Reshaping a minibinder against a viral DUF488 protein

The target is a DUF488 domain-containing protein from Agricanvirus, possibly one domain of a longer chain. Its site is built largely from loops, with parts of helices and strands alongside, and mixes aromatic side chains with basic ones.

Target sequence: MNVWTLQIARWKLAKERNIAFLDTTVKSAKEYAFLAPTWKMVMEHKQGSLSDTGYTQLYYELLRARYRENRQPFLKLFHDFADQDIAVACFCTPGHFCHRHLLVDILRAIAVSEHIPFCYKGELTLGEHVT

The starting binder, a helical protein of 92 residues: NPKAELRAFFDKIADFLRRNADDSDGIKKFKKIIEDAEKKYSAENSADAQVYLDFVDMLEYFVEKGHSLASILEIMESHEFDIEELIELMEY

Here is the predicted structure of the unmutated complex.
């Protein structure tokens, strides 16, 4: 499994490079809503009542609980994209705290537990084409 | 002021979505707004133009995924998307 992170504004970049685009936002996600944080934690973090560390703990607990309750959506993700890179996406611009980076950590941990190869490729950015 | 202009553009889009949420032609009008903005800012070669294109491309993403005008407005007003993060990328 090869995984990139991407801001939603750059969705066309994933399409151009044949990278699967996974929207993981609370309000916009459809197929991958099971990877989204709760609305409550998003709002508490934006309002300043939940720290980056607190958000991180809650998001890890949330996704670990979802995985323990039902592993199949997570395993299906690894199966469906064995031969295609994925980009996990949220709204934040590069350099801002964002759950997409925490999701990479969770997917890596699941991949290790399931004995699946995993590589984080980085933030998907505009590349220069030489030719 | 490029930062104030982007805020004004965000507000105009939100107002359009609010006024046209129940209009059966609203999505077609919105697609035209997206197309015109894309043409305008694609012709400019600047960092500020790229910030506008990022915002416009995000709006296009919601349309392509089948979000209603009301749903797009809810996303914009929810502050899950934060226009201030895009504004920070703009030059003076």
């Amino acid at each position: 499994m090869n995984v990139w992170t991407l801001q939603i504004a750059r969705w066309k970049l994933a399409k151009e490079r044949n990278i699967a685009f996974l929207d993981t936002t609370v309000k916009s996600a459809k197929e991958y809503a099971f990877l989204a944080p709760t609305w409550k934690m998003v709002m508490e973090h934006k309002q300043g009542s939940l720290s980056d560390t607190g958000y991180t703990q809650l998001y890890y607990e949330l996704l670990r609980a979802r995985y323990r309750e039902n592993r199949q959506p997570f395993l299906k993700l690894f199966h469906d994209f064995a031969d295609q890179d994925i980009a996990v996406a949220c709204f934040c611009t590069p350099g801002h705290f964002c759950h997409r980076h925490l999701l990479v950590d969770i997917l890596r941990a699941i991949a290790v537990s399931e004995h699946i190869p995993f590589c984080y490729k980085g933030e998907l950015t505009l590349g220069e084409h030489v030719t | 002021n490029p930062k104030a202009e982007l805020r004004a553009f965000f507000d105009k889009i939100a107002d359009f979505l609010r006024r046209n949420a129940d209009d059966s032609d609203g999505i077609k009008k919105f697609k035209k707004i997206i197309e015109d903005a894309e043409k305008k800012y694609s012709a400019e070669n600047s960092a500020d133009a790229q910030v506008y294109l990022d915002f416009v491309d995000m709006l296009e993403y919601f349309v392509e995924k089948g979000h209603s005008l009301a749903s797009i407005l809810e996303i914009m007003e929810s502050h899950e998307f934060d226009i201030e993060e895009l504004i920070e990328l703009m030059e003076y």

Nothing here has been tested at the bench, so the structures and all effects on binding are computed predictions. Each variant is made from the baseline, the best design so far, and compared with it.

Scoring F62W/E80D/F81L suggests far poorer binding, so the baseline stays. The binder's Glu80 reaches from a loop to lie against target Thr25, Val26, Trp39 and Phe91, hydrogen-bonding to the backbone of Val26 and Lys27. Aspartate, a carbon shorter, holds none of this. Binder Trp62 still touches target Phe91, while Leu81 leaves it for target Lys46. Lost reach at position 80 is a likely cause, though the swaps are not separated.

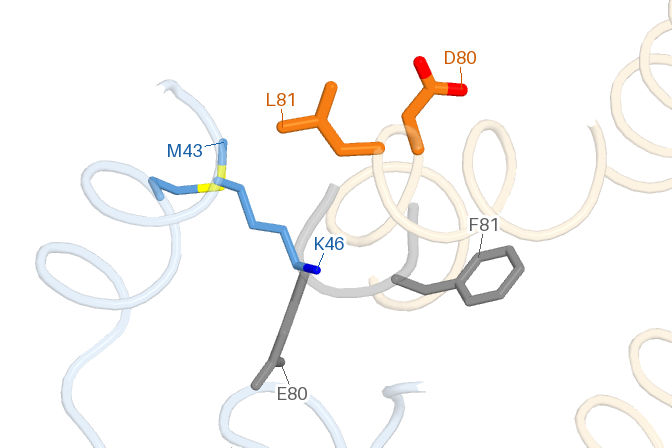
E80D and F81L near target Met43 and Lys46, with the old binder laid onto the new pose, old side chains gray, new ones orange and target residues blue. Here and below, any dashes link polar atoms that lie close in one sampled model; the text goes by what most predictions agree on, which may be fewer bonds.

If F81W is applied, binding is expected to go down, and the swap is dropped. Either ring in this loop rests on target Phe91, but binder Ile75 now loses target Lys27. The larger indole may disturb the neighboring packing.

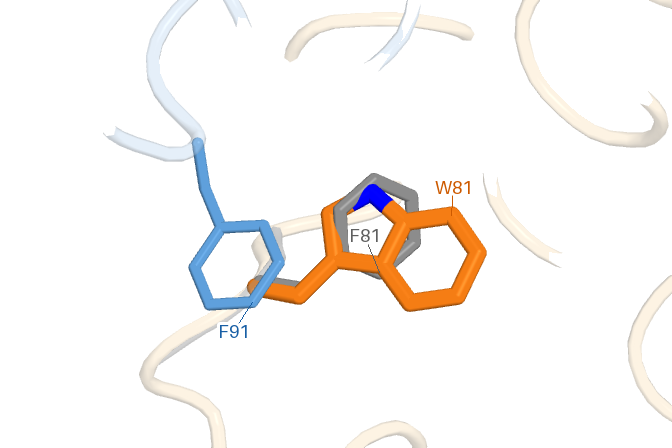
F81W beside target Phe91.

Upon E85Q, the complex is predicted to form more readily, and this becomes the baseline. In helix 5, glutamine lies against target Cys92 and His96 and hydrogen-bonds to the Thr93 backbone, just as glutamate does. The contacts don't explain the gain; perhaps a neutral amide is cheaper to withdraw from water.

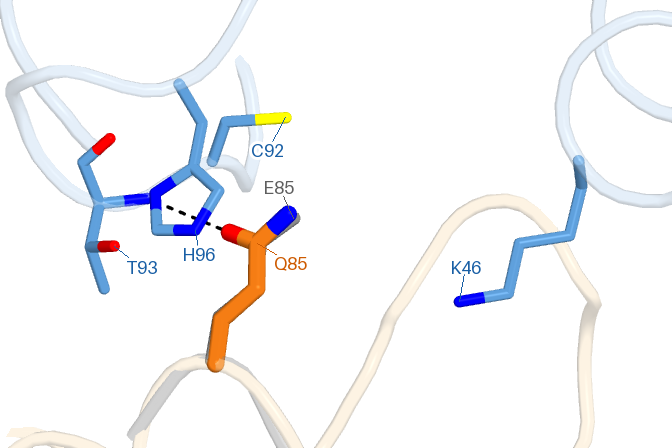
E85Q with target Lys46, Cys92, Thr93 and His96.

Taken as a set, E80M/Q85W/L89H appears to disfavor modelled binding heavily and is discarded. Met80 cannot reproduce glutamate's hydrogen bonds to the target backbone and finds no lasting contact. In helix 5, Trp85 touches target Thr93 and His96 without the former hydrogen bond, and His89 loses leucine's contact with Thr93.

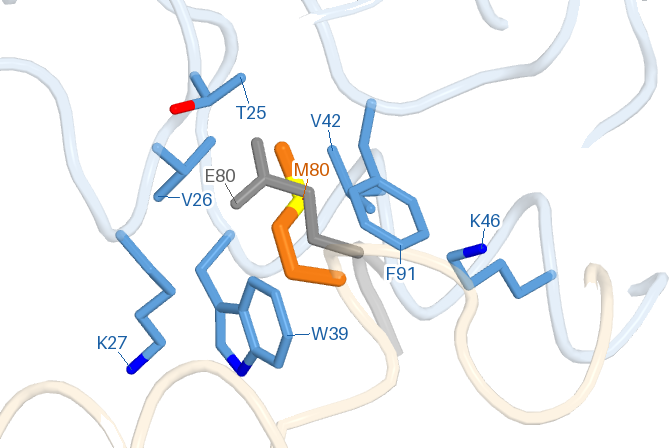
E80M with target Thr25, Val26, Lys27, Trp39 and Phe91.

The computed effect of E38K/E64V/D82E is strongly unfavorable, leaving the baseline in place. In helix 2, Lys38 replaces a salt bridge to target Lys12 with a like charge close by, plausibly repelling it. In helix 3, Val64 only grazes target Trp11, which glutamate leans on. The binder's loop residue 82 keeps its salt bridge to target Lys46 and now also reaches Phe91 and Cys92.

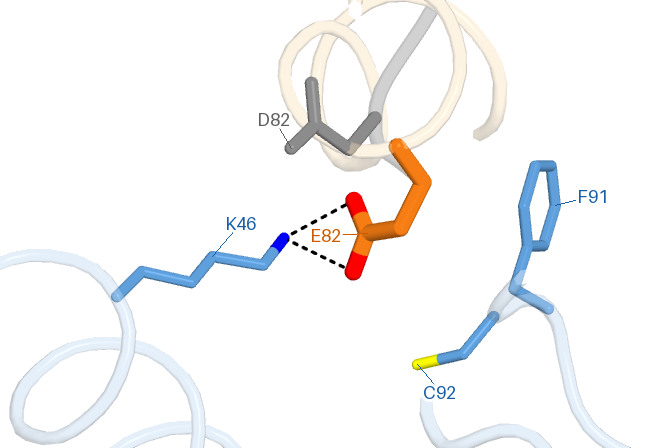
D82E with target Lys46, Phe91 and Cys92.

Carrying M58T, the binder forms a stronger predicted interaction, and the swap is kept. This helix 3 residue gives up target Ala9 but retains Phe91. Elsewhere, binder Ile75 gains target Ser28, and binder His79 trades packing against target Lys46 for a backbone hydrogen bond. The smaller side chain may let the binder settle differently.

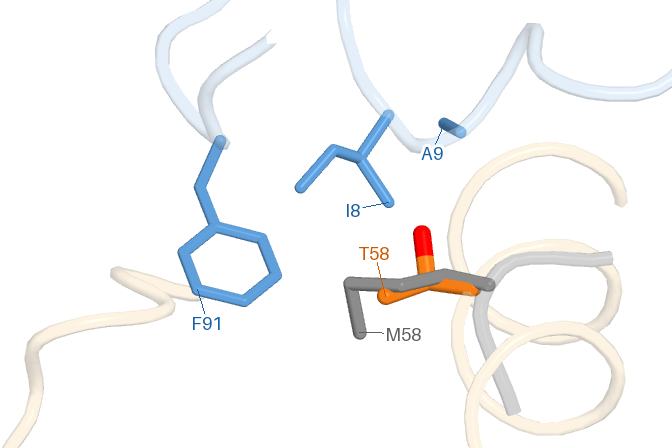
M58T with target Ile8, Ala9 and Phe91.

Scoring H67F/H79P/D82E points to better predicted binding, and all three loop swaps join the baseline. Phe67 gives up histidine's hydrogen bond to target Ser28 but lies against both Ser28 and Lys30. Pro79 exchanges the backbone bond to target Lys46 for packing against Trp39, Met43 and Lys46. Glu82 keeps its salt bridge and adds target Cys92. Broader nonpolar contact may be the benefit, but no single swap can claim it.

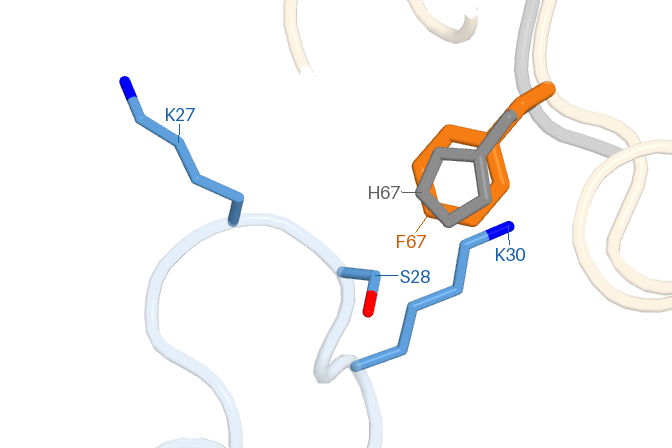
H67F with target Lys27, Ser28 and Lys30.

If D57Q is applied, computed binding stays about flat, so Asp57 remains in helix 3. Glutamine keeps the backbone hydrogen bond with target Trp11 while losing the salt bridge and packing with Lys12. That bridge seems dispensable, perhaps because binder Glu38 and Glu60 also pair with the lysine.

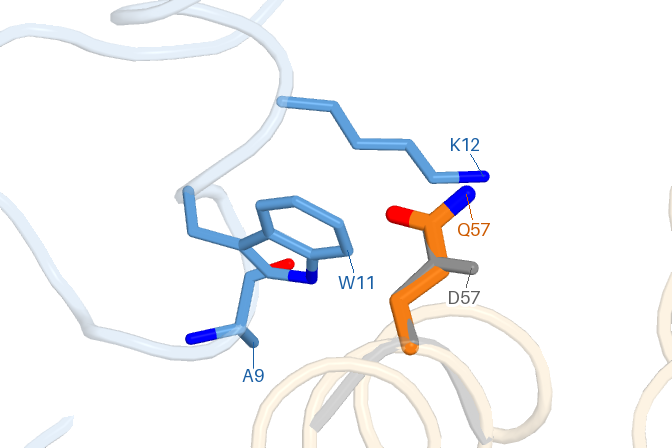
D57Q with target Ala9, Trp11 and Lys12.

Upon Y61P/E80Q/L89F, the complex is expected to form far less readily, and the variant is set aside. It cannot be placed reliably on the target, so its contacts are unknown. In the baseline, binder Tyr61 sits among target Ile8, Trp11, Phe21 and Asp23 and hydrogen-bonds to Asp23. Proline removes that ring and may kink helix 3, while the other swaps neutralize binder Glu80 and add bulk beside target Thr93.

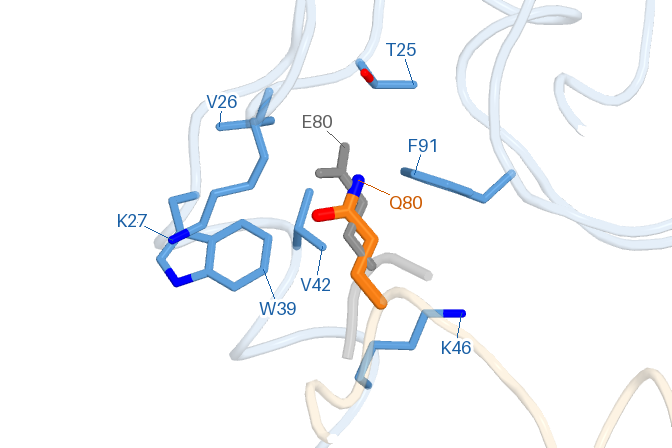
E80Q with target Thr25, Val26, Lys27, Trp39 and Phe91.

Taken together, Y61I/F67D/E82W appears to disfavor predicted binding severely, and the baseline holds. Again no trustworthy arrangement emerges. The binder gives up the ring and hydroxyl of Tyr61, the ring against target Ser28 and Lys30, and the acid paired with target Lys46. Any of these losses could contribute.

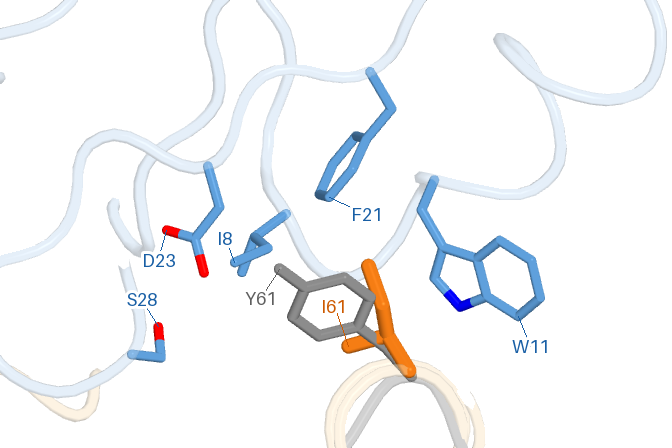
Y61I with target Ile8, Trp11, Phe21 and Asp23.

For D57V, the modelled effect is strongly unfavorable, and aspartate stays. Valine keeps the backbone bond to target Trp11 and packs against that residue, but abandons Lys12. Glutamine loses the same lysine harmlessly, so charge alone is an unlikely explanation. The branched side chain may shift helix 3, since binder Glu38 also loses target Lys12, and binder Gln50 and Glu80 lose target Leu126 and Trp39, respectively.

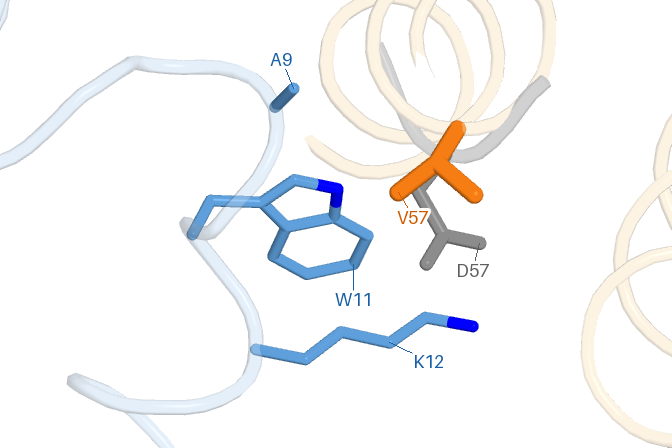
D57V with target Ala9, Trp11 and Lys12.

Carrying E38Y/S78N/E88V, the binder makes a far weaker computed interaction, and none of the swaps is kept. Tyr38 scarcely reaches target Lys12 and cannot form the salt bridge, while Val88 in helix 5 loses the hydrogen bond to target His96. Loop residue 78 moves from target Lys27 to Trp39 and Phe91, and nearby binder Glu80 slips off target Thr25.

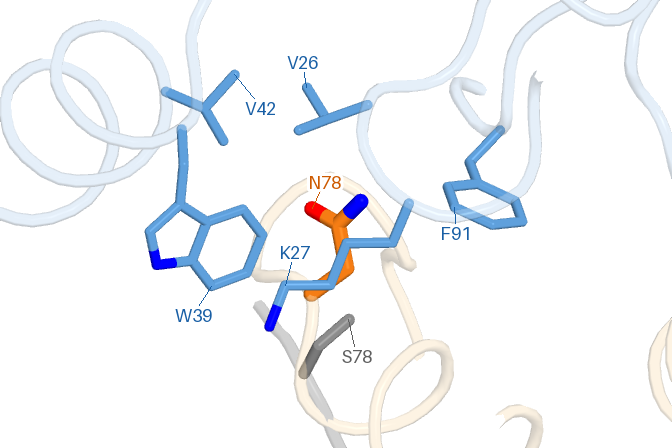
S78N with target Lys27, Trp39 and Phe91.

Scoring Q50E/E82P/Q85E predicts much poorer binding, so the baseline is unchanged. Glu50 in helix 3 all but leaves target Leu126. Pro82 touches target Phe91 instead of Cys92 and forfeits the Lys46 salt bridge. Glu85 retains only target His96. Reversing the earlier gain at 85 probably accounts for part of the drop.

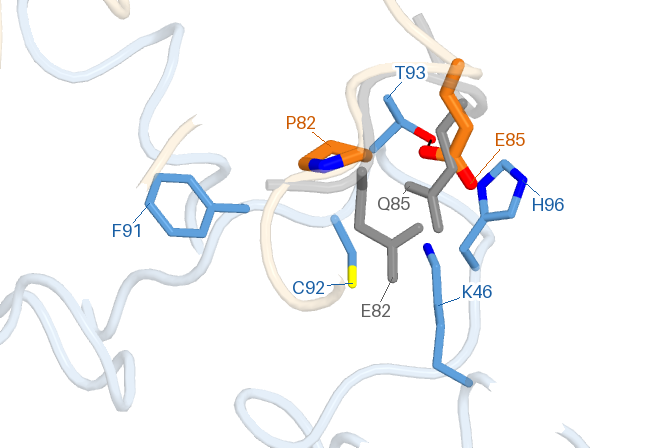
Q85E and E82P with target Lys46, Phe91, Cys92, Thr93 and His96.

If E74R is applied, binding is predicted to stay roughly level, and the swap is not adopted. Glu74 in helix 4 pairs with target Lys27, whereas arginine has no settled partner. The pair may be worth little, as salt bridges exposed to water often are.

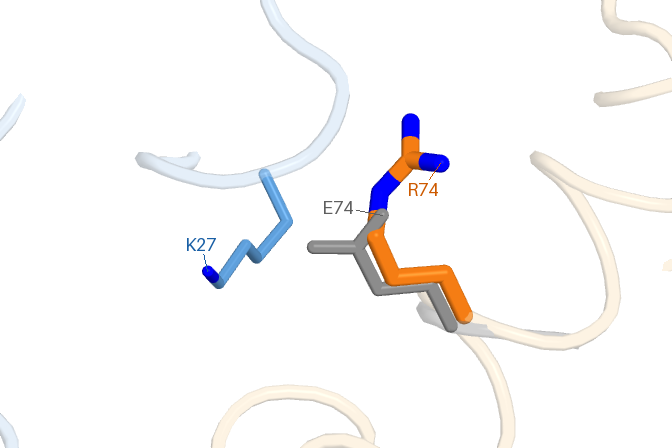
E74R beside target Lys27.

Upon P79E, the modelled complex forms about as readily, so proline stays. Glutamate still lies against target Met43 and Lys46 but loses Trp39, while binder Ile75 and Glu80 gain packing against target Ser28 and Lys27, respectively. These changes may offset one another, and the loop does not seem to require proline.

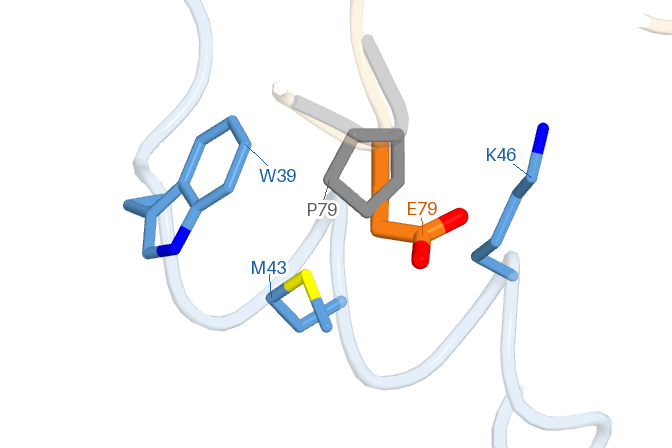
P79E with target Trp39, Met43 and Lys46.

Taken as a group, F62L/K65Q/E77Q appears about neutral for predicted binding and is not carried forward. In helix 3, Leu62 loses target Phe91 and only brushes Ser28. Gln65 preserves the backbone hydrogen bond with target Lys30, which apparently needs no lysine on the binder. Position 77 in helix 4 has no stable contact either way.

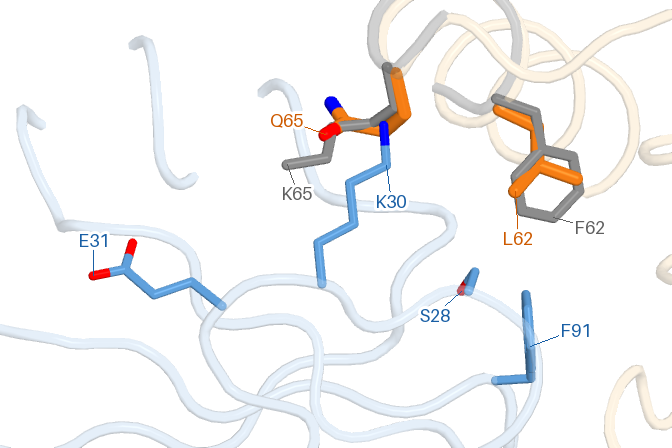
F62L and K65Q with target Ser28, Lys30, Glu31 and Phe91.

The best design overall carries M58T/H67F/H79P/D82E/E85Q. It is predicted to bind far better than the start, with a confidently modelled interface.

Its sequence: NPKAELRAFFDKIADFLRRNADDSDGIKKFKKIIEDAEKKYSAENSADAQVYLDFVDTLEYFVEKGFSLASILEIMESPEFEIEQLIELMEY

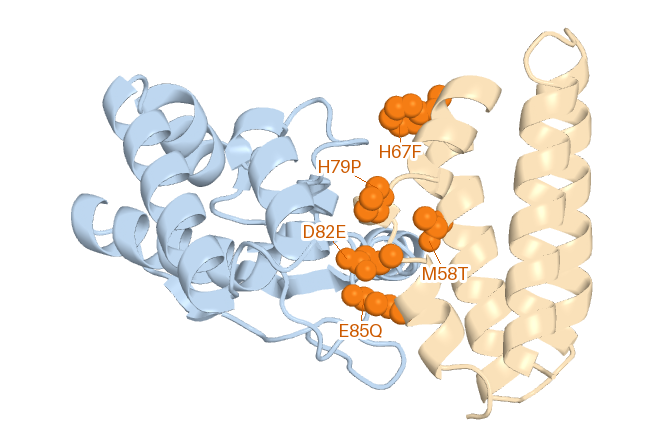
The whole final complex, with the target pale blue, the binder pale orange and side chains that differ from the start as orange spheres.

The predictions favor a binder that keeps Tyr61 against target Ile8, Trp11, Phe21 and Asp23, and Glu80 reaching the backbone of target Val26 and Lys27. Every variant replacing either fares far worse, though always with other swaps present. Similarly qualified evidence supports acids at binder positions 38, 82 and 88, facing target Lys12, Lys46 and His96. Around target Phe91, the binder gathers Thr58, Phe62, Ile75 and Phe81.

The clearest predicted preferences are neutral glutamine over glutamate at binder position 85 and compact threonine over methionine at 58. Phe67, Pro79 and Glu82 help as a set, and positions 62, 65, 74, 77 and 79 tolerate some change. The predictions argue against valine at 57 and tryptophan at 81 and, less directly, against a shorter or uncharged side chain at 80, loss of the ring at 61, or a positive charge facing target Lys12.